The target is a DUF732 domain-containing protein from Roseofilum.

Target sequence: MNQSVSFDDFLPTLLTPVESQAYQAIGQEQALELGQQTCSALNSGQTLEEHVRNVAQQLVSDGITEEQAQAIGGLSGKVIVAAVATLCPQHTTQLQQLELPLR

Starting nanobody, numbered sequentially along the chain: EVQLVESGGGLVQAGGSLRLSCAASGFTLRPLNMYWYRQAPGKEREWVAAINIFGGTTYADSVKGRFTISRDNSKNTVYLQMNSLKPEDTAVYYCNVIAFDEDLNLRRYWGQGTQVTVSS

Predicted complex (target, then binder):
């Protein structure tokens, strides 16, 4: 029987080394919460493009370096993809907006 | 019906090269991540290489610099280019993918494997 793939199992497979360091710093619980927020936003009718912009605004805060912002931004994009793929797959057609080759 | 079919295995002398292919068919949506694993006689199956949907690649330490994973999305095929082969690379090589089933659940799928034998 084929094993299902959870958010916690899938997300790490998408990360670069720098994004993996950022992931370990925020932790599994925080990443899952962001993923659940992604699905809630999409379920409420927000487009993926709108949600990506909102997440980017959350990440831009006082005191982070450009390097930190790039790592967090990359991680956040991967969290969004993993959340759609594992938590709310009814929205997978919107992943094409991120240039992902799903078809 | 969903299938993963490996090919390209065979007998090769140490120092030689082989290219493995794994064609994925029958999936509603294109597989997301694609992997190679191997299992030598008397050993547990071990991960060899991975390529994710973003094109990111990772390798086991034992094959870094010698093996290259790649994918051709137009053919739903993952490849493993194996160079500088050693007798310890002798194993059955398995294709593995993460892909959606027809109910949109994300699952792992395994191929049947292809034998690679490296003679000294």
């Amino acid at each position: 029987m084929n094993q299902s793939v959870s958010f916690d199992d899938f997300l790490p497979t998408l990360l670069t080394p720098v994004e993996s360091q950022a992931y370990q710093a925020i932790g599994q619980e925080q990443a899952l919460e962001l993923g659940q927020q992604t699905c809630s936003a999409l379920n409420s009718g927000q487009t993926l493009e709108e949600h990506v912009r909102n997440v980017a605004q959350q990440l831009v805060s006082d005191g982070i370096t450009e390097e930190q912002a790039q790592a967090i931004g990359g991680l956040s994009g991967k969290v969004i993809v993993a959340a759609v793929a594992t938590l709310c797959p009814q929205h997978t057609t919107q992943l094409q907006q991120l240039e992902l080759p799903l078809r | 019906e969903v299938q993963l079919v490996e090919s390209g295995g065979g007998l090769v002398q140490a120092g030689g090269s082989l290219r493995l292919s794994c064609a994925a068919s029958g999936f509603t949506l294109r597989p997301l991540n694609m992997y190679w694993y191997r299992q030598a006689p008397g050993k547990e199956r071990e991960w060899v290489a991975a390529i994710n949907i973003f094109g990111g690649t990772t390798y086991a330490d034992s094959v870094k610099g010698r093996f290259t994973i790649s994918r051709d999305n137009s053919k739903n095929t993952v490849y493993l280019q194996m160079n500088s082969l050693k007798p310890e690379d002798t194993a059955v090589y398995y294709c593995n993918v993460i892909a959606f089933d027809e109910d949109l659940n994300l699952r792992r799928y395994w191929g049947q494997g292809t034998q690679v034998t490296v003679s000294s």

All structures and binding effects described here were computed, not measured.

The first step was Y109P, and the variant was predicted to bind far less strongly than the starting design, which served as the initial reference. Tyr109 in CDR3 had rested against target Asn2, while the proline variant could not be placed reliably. Proline removes both the aromatic ring and the backbone NH and restricts the chain, any of which could have mattered.

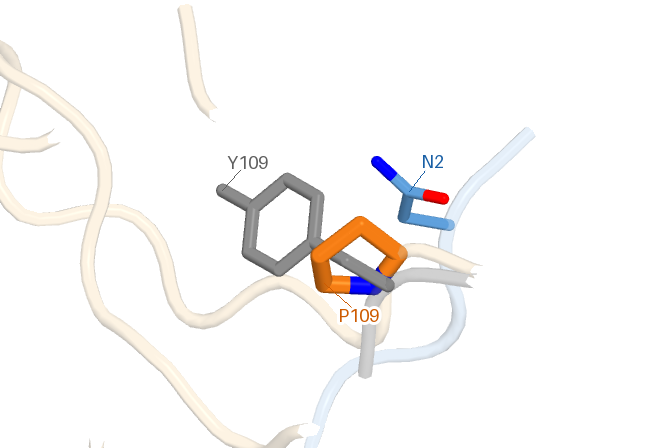
Y109P overlaid on the earlier pose near target Asn2, with the old side chain gray, the new one orange and target residues blue. Only one of the repeated predictions is pictured each time, with dashes for its possible hydrogen bonds; the text counts only contacts that most of the models share.

In the L106K variant, the modelled association was much weaker than in the reference. Leu106 in CDR3 had packed against target Val5 and Phe10 and shared a backbone hydrogen bond with Val5. No dependable pose emerged with lysine, plausibly because a charge is costly to bury against nonpolar side chains.

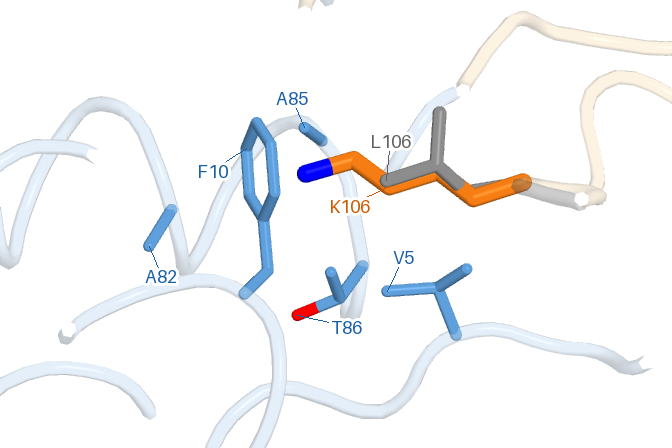
L106K on the earlier pose, among target Val5, Phe10, Ala85 and Thr86.

N33T+F100Q was expected to improve binding and became the reference. In CDR1, Thr33 kept the hydrogen bond that asparagine had made to target Thr13 and added packing against it. In CDR3, Phe100 had leaned on target Ala85 and Thr92, whereas Gln100 hydrogen-bonded to Thr92, perhaps a better match for that hydroxyl-bearing residue. Elsewhere, binder Phe54 gained contact with target Pro101, while binder Arg30 lost its contacts with Pro101 and its backbone bond to target Leu102. This step alone could not divide the credit between the substitutions.

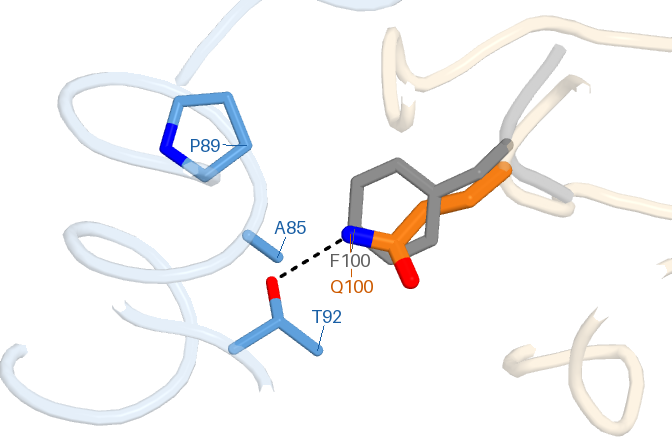
F100Q with target Ala85, Pro89 and Thr92.

Relative to the new reference, L106I made the predicted interaction far weaker. Leucine's fit against target Val5 and Phe10 gave way to an uncertain placement. Isoleucine is similarly hydrophobic but branches closer to the backbone, suggesting that shape mattered here too.

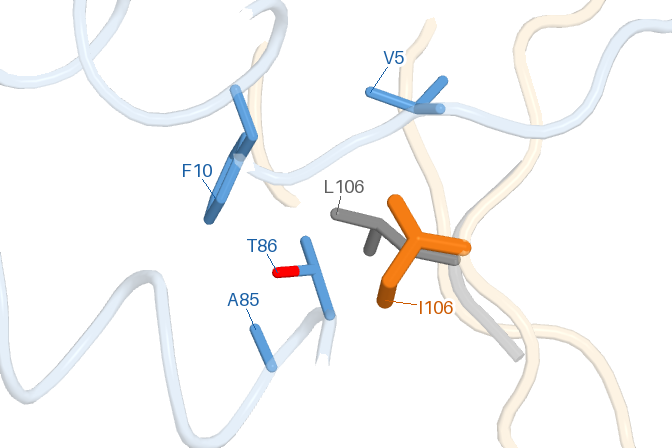
L106I with target Val5, Phe10, Ala85 and Thr86.

The R108Y variant was computed to bind more strongly than the reference and was carried forward. Arg108 in CDR3 had made a backbone hydrogen bond with target Gln3; in this model, Tyr108 instead lay against target Val5. The ring probably offered that valine a better nonpolar partner than the flexible, charged arginine had.

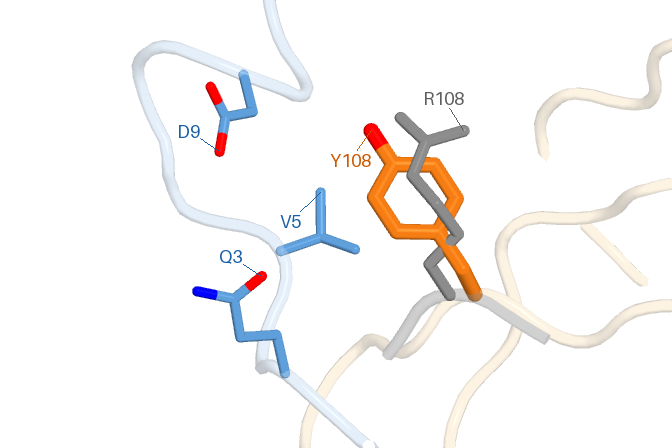
R108Y with target Gln3, Val5 and Asp9.

With L29R+L106A, predicted binding was much weaker than in the reference, and no trustworthy complex emerged. Leu29 in CDR1 had only grazed target Thr92, Gln96 and Leu102, whereas binder Leu106 had been nestled among target Val5, Phe10, Ala85 and Thr86. Alanine would leave much of that space empty, although the new arginine may also have hurt.

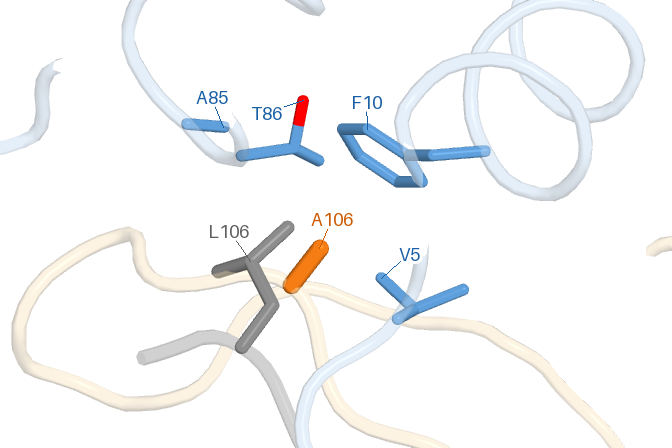
L106A with target Val5, Phe10, Ala85 and Thr86.

R107V was expected to weaken binding sharply. Arg107 in CDR3 had lain against target Asn2 and hydrogen-bonded to its backbone. The variant had no reliable pose, but a short, nonpolar valine would seem poorly suited to this polar end of the target chain.

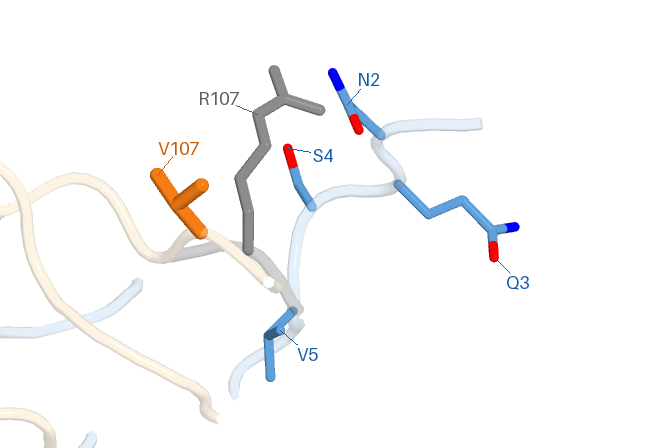
R107V on the earlier pose, beside target Asn2 through Val5.

Compared with the reference, L104R+R107Y made the modelled interaction far weaker and left the binding arrangement unresolved. It replaced both the CDR3 leucine that sat against target Pro89 and the arginine that engaged target Asn2. Either the charge beside a nonpolar proline or the loss of Arg107 could have been responsible.

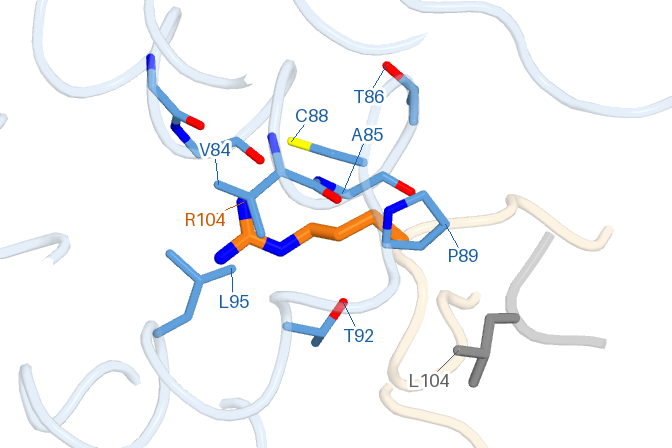
L104R on the earlier pose, with target residues including Ala85, Pro89 and Thr92.

The R107S variant was predicted to bind far less strongly than the reference. Serine only brushed target Asn2 through Val5, without arginine's hydrogen bond or packing at Asn2. Taken with the valine result, this suggested that polarity alone was insufficient and that arginine's reach or guanidinium group mattered.

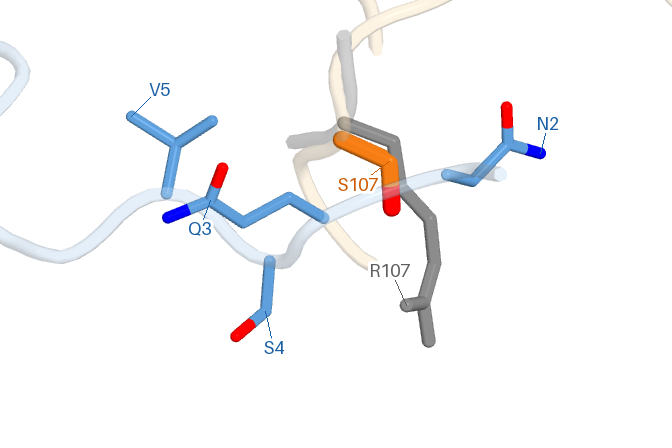
R107S with target Asn2, Gln3, Ser4 and Val5.

In the T33V+I53W variant, computed binding was much weaker than in the reference. Valine resembles threonine in shape but lacks its hydroxyl, and it lost the hydrogen bond and close packing with target Thr13. In CDR2, Trp53 merely skimmed target Leu14 and Pro101, much as Ile53 had, and binder Ile98 lost contact with target Val5. The missing hydroxyl was a plausible cause, though tryptophan's bulk could not be excluded.

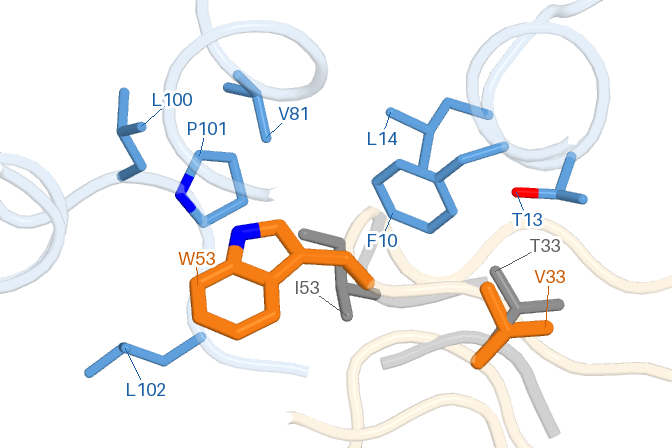
T33V+I53W with target residues including Phe10, Thr13, Leu14 and Pro101.

L106W+R107H was expected to weaken binding greatly, and no convincing pose was found. Tryptophan may have been too large for leucine's place against target Val5 and Phe10, and histidine too short to reproduce arginine's bond to target Asn2.

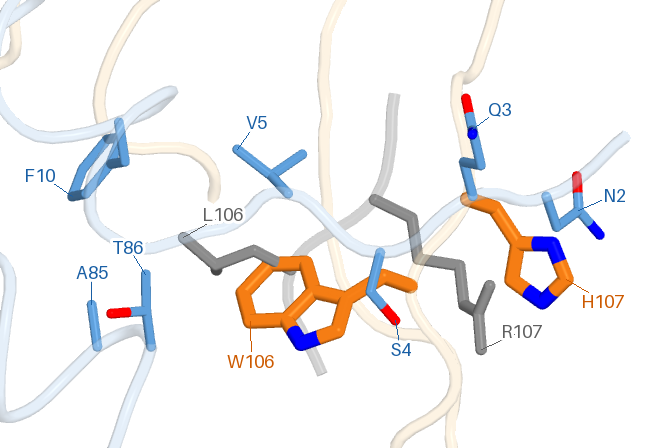
L106W+R107H on the earlier pose, near target Asn2, Val5 and Phe10.

Relative to the reference, L29F made the predicted interaction stronger, and it was kept. Where leucine had made only glancing contact, Phe29 settled against target Thr92, Thr93, Leu102 and Arg103. Binder Ile53 also gained packing against target Pro101. The larger, flat side chain apparently filled a gap between CDR1 and the target's C-terminal region.

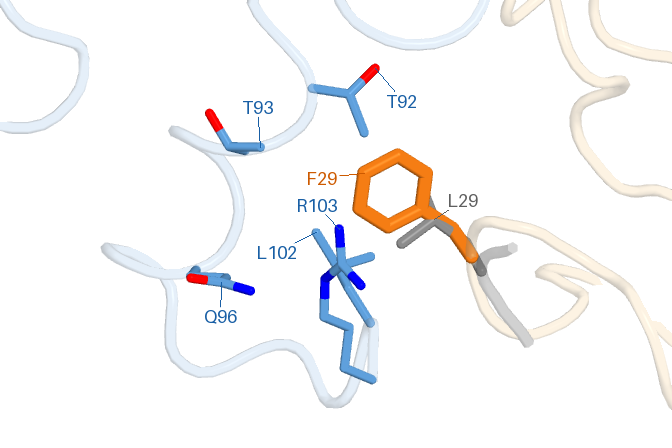
L29F with target Thr92, Thr93, Gln96, Leu102 and Arg103.

The T33N variant was predicted to bind far less strongly than this new reference. The restored asparagine still hydrogen-bonded to target Thr13 but no longer packed against it. Binder Phe29 traded target Leu102 and Arg103 for Gln96, binder Gln100 gained packing on target Thr92, and binder Arg30 lost a hydrogen bond to target Pro101 that had re-formed in the reference. This reversal isolated a benefit of Thr33, whose compact fit may help position the rest of CDR1.

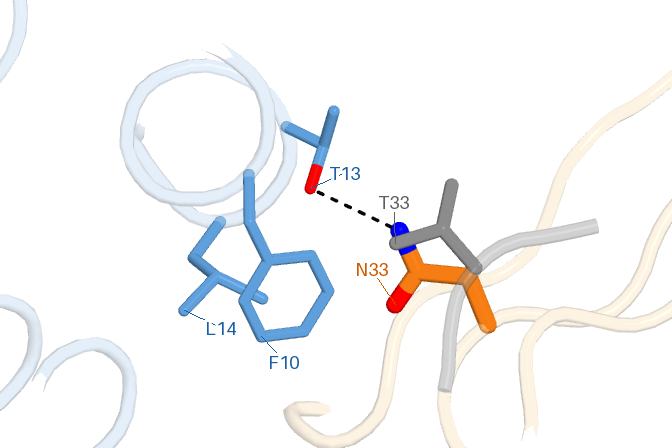
T33N with target Phe10, Thr13 and Leu14.

With T33R+L106V, the modelled association was much weaker than in the reference, and its geometry was uncertain. Arginine was probably too long for threonine's spot against target Thr13, while valine would have less reach than leucine toward target Val5 and Phe10. Their effects could not be separated.

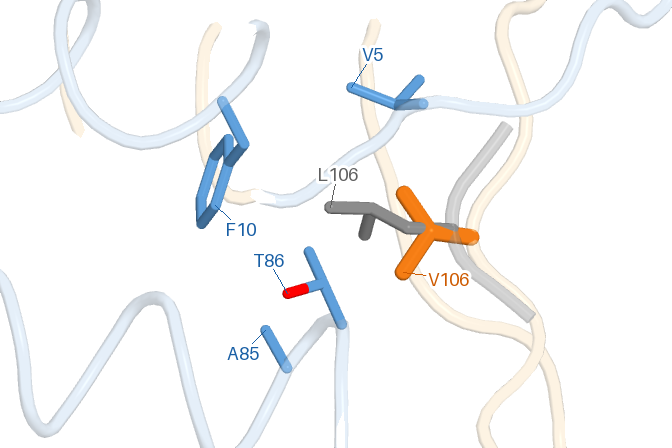
L106V on the earlier pose, among target Val5, Phe10, Ala85 and Thr86.

T33I+R107S was expected to weaken binding severely and gave no credible placement. Isoleucine had no hydroxyl to offer target Thr13, and serine replaced the arginine bonded to target Asn2. Because R107S had already fared badly alone, this step said little about isoleucine itself.

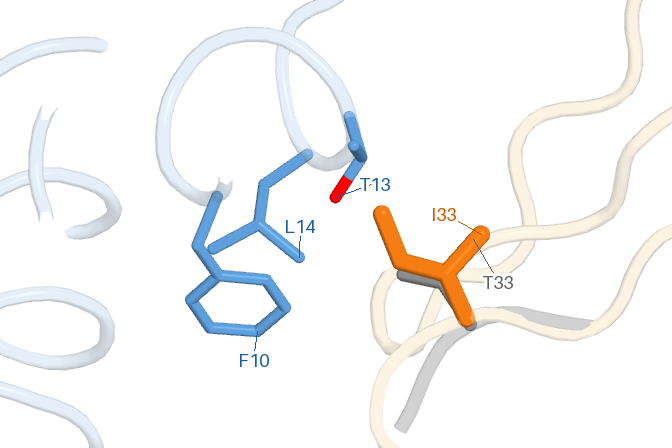
T33I on the earlier pose, near target Phe10, Thr13 and Leu14.

Against the reference, Q100S+Y108S made the computed interaction far weaker. Gln100 had hydrogen-bonded to target Thr92, while Tyr108 by then lay against target Gln3 and Val5 and shared a backbone bond with Gln3. Serines may have been too short to maintain the side-chain contacts, though there was no reliable pose to confirm it.

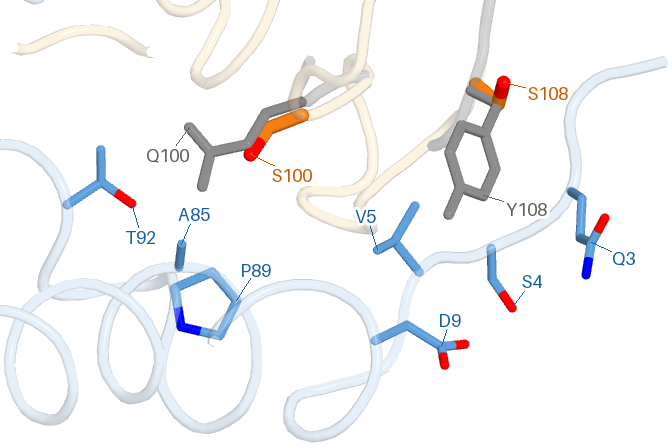
Q100S+Y108S on the earlier pose, with target residues including Gln3, Val5 and Thr92.

The L106Y variant was predicted to bind much less strongly than the reference and could not be positioned with confidence. A rigid ring tipped with a hydroxyl presumably fitted poorly where leucine had met target Val5 and Phe10.

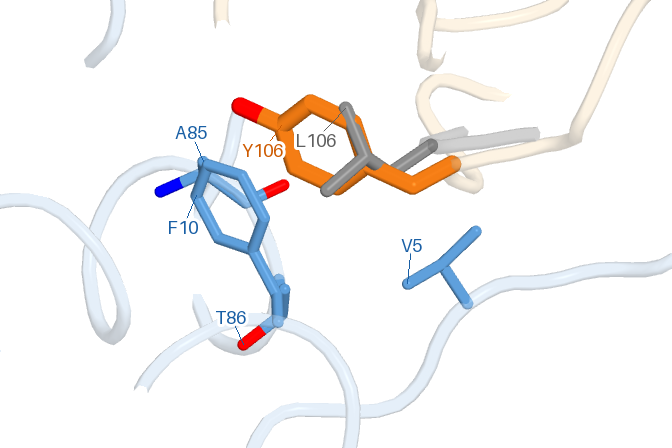
L106Y on the earlier pose, among target Val5, Phe10, Ala85 and Thr86.

In the F29L+F54L variant, modelled binding was far weaker than in the reference, with no well-defined complex. The pair removed the CDR1 ring lying against target Thr92, Thr93, Leu102 and Arg103, and the CDR2 ring against target Leu14, Lys78, Val81 and Leu100. Undoing L29F probably contributed, so the cost of F54L alone remained unknown.

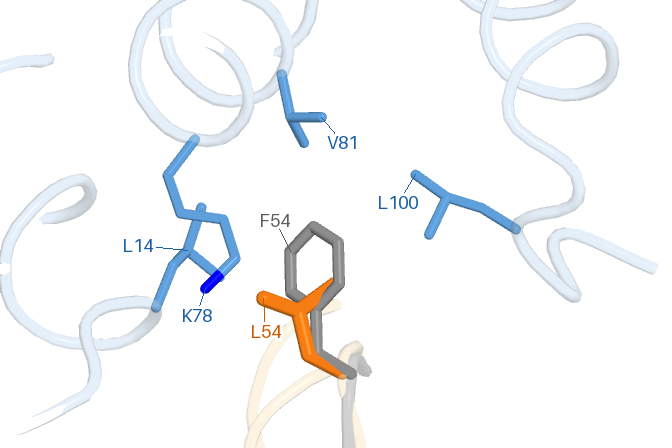
F54L on the earlier pose, among target Leu14, Lys78, Val81 and Leu100.

The best design overall carried L29F+N33T+F100Q+R108Y. It was predicted to bind far better than the starting nanobody, with a confidently modelled interface.

Final sequence: EVQLVESGGGLVQAGGSLRLSCAASGFTFRPLTMYWYRQAPGKEREWVAAINIFGGTTYADSVKGRFTISRDNSKNTVYLQMNSLKPEDTAVYYCNVIAQDEDLNLRYYWGQGTQVTVSS

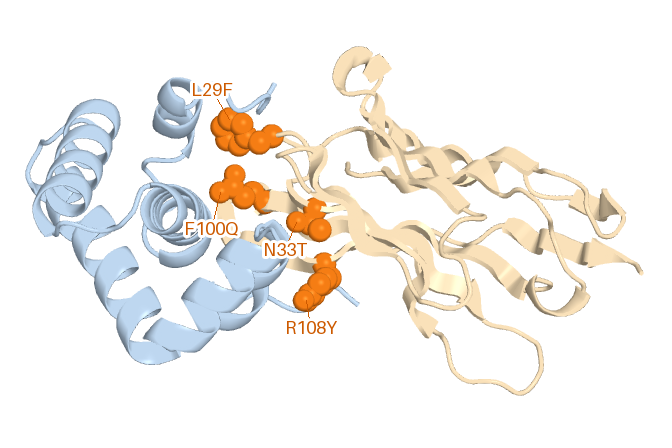
The final complex, with the target pale blue, the binder pale orange and side chains that differ from the start as orange spheres.

For this target, the predictions favored a CDR3 running along the target's N-terminal segment, held by backbone hydrogen bonds and closely fitted side chains. That meant leucine at binder position 106 against target Val5 and Phe10, arginine at 107 reaching target Asn2, and tyrosine at 108 covering target Gln3 and Val5. In CDR1, they favored an aromatic ring at 29 against the target's C-terminal region, and threonine at 33, which both bonded to and packed against target Thr13.

Binder Gln100 supplied a polar partner for target Thr92, while binder Phe54 and Leu104 provided nonpolar packing around target Leu14 and Pro89, respectively, though none was changed alone. Binder Arg30 and Asn52 hydrogen-bonded to the target backbone, and binder Leu32 and Ile98 met target Phe10, but alternatives there went untested.

The predictions argued against proline at 109, shorter side chains at 107, and every replacement tried for Thr33 or Leu106, although several of those came only in pairs. Even conservative substitutions such as L106I and T33N carried a large predicted cost, suggesting that the fit depended on side-chain shape as well as chemical class.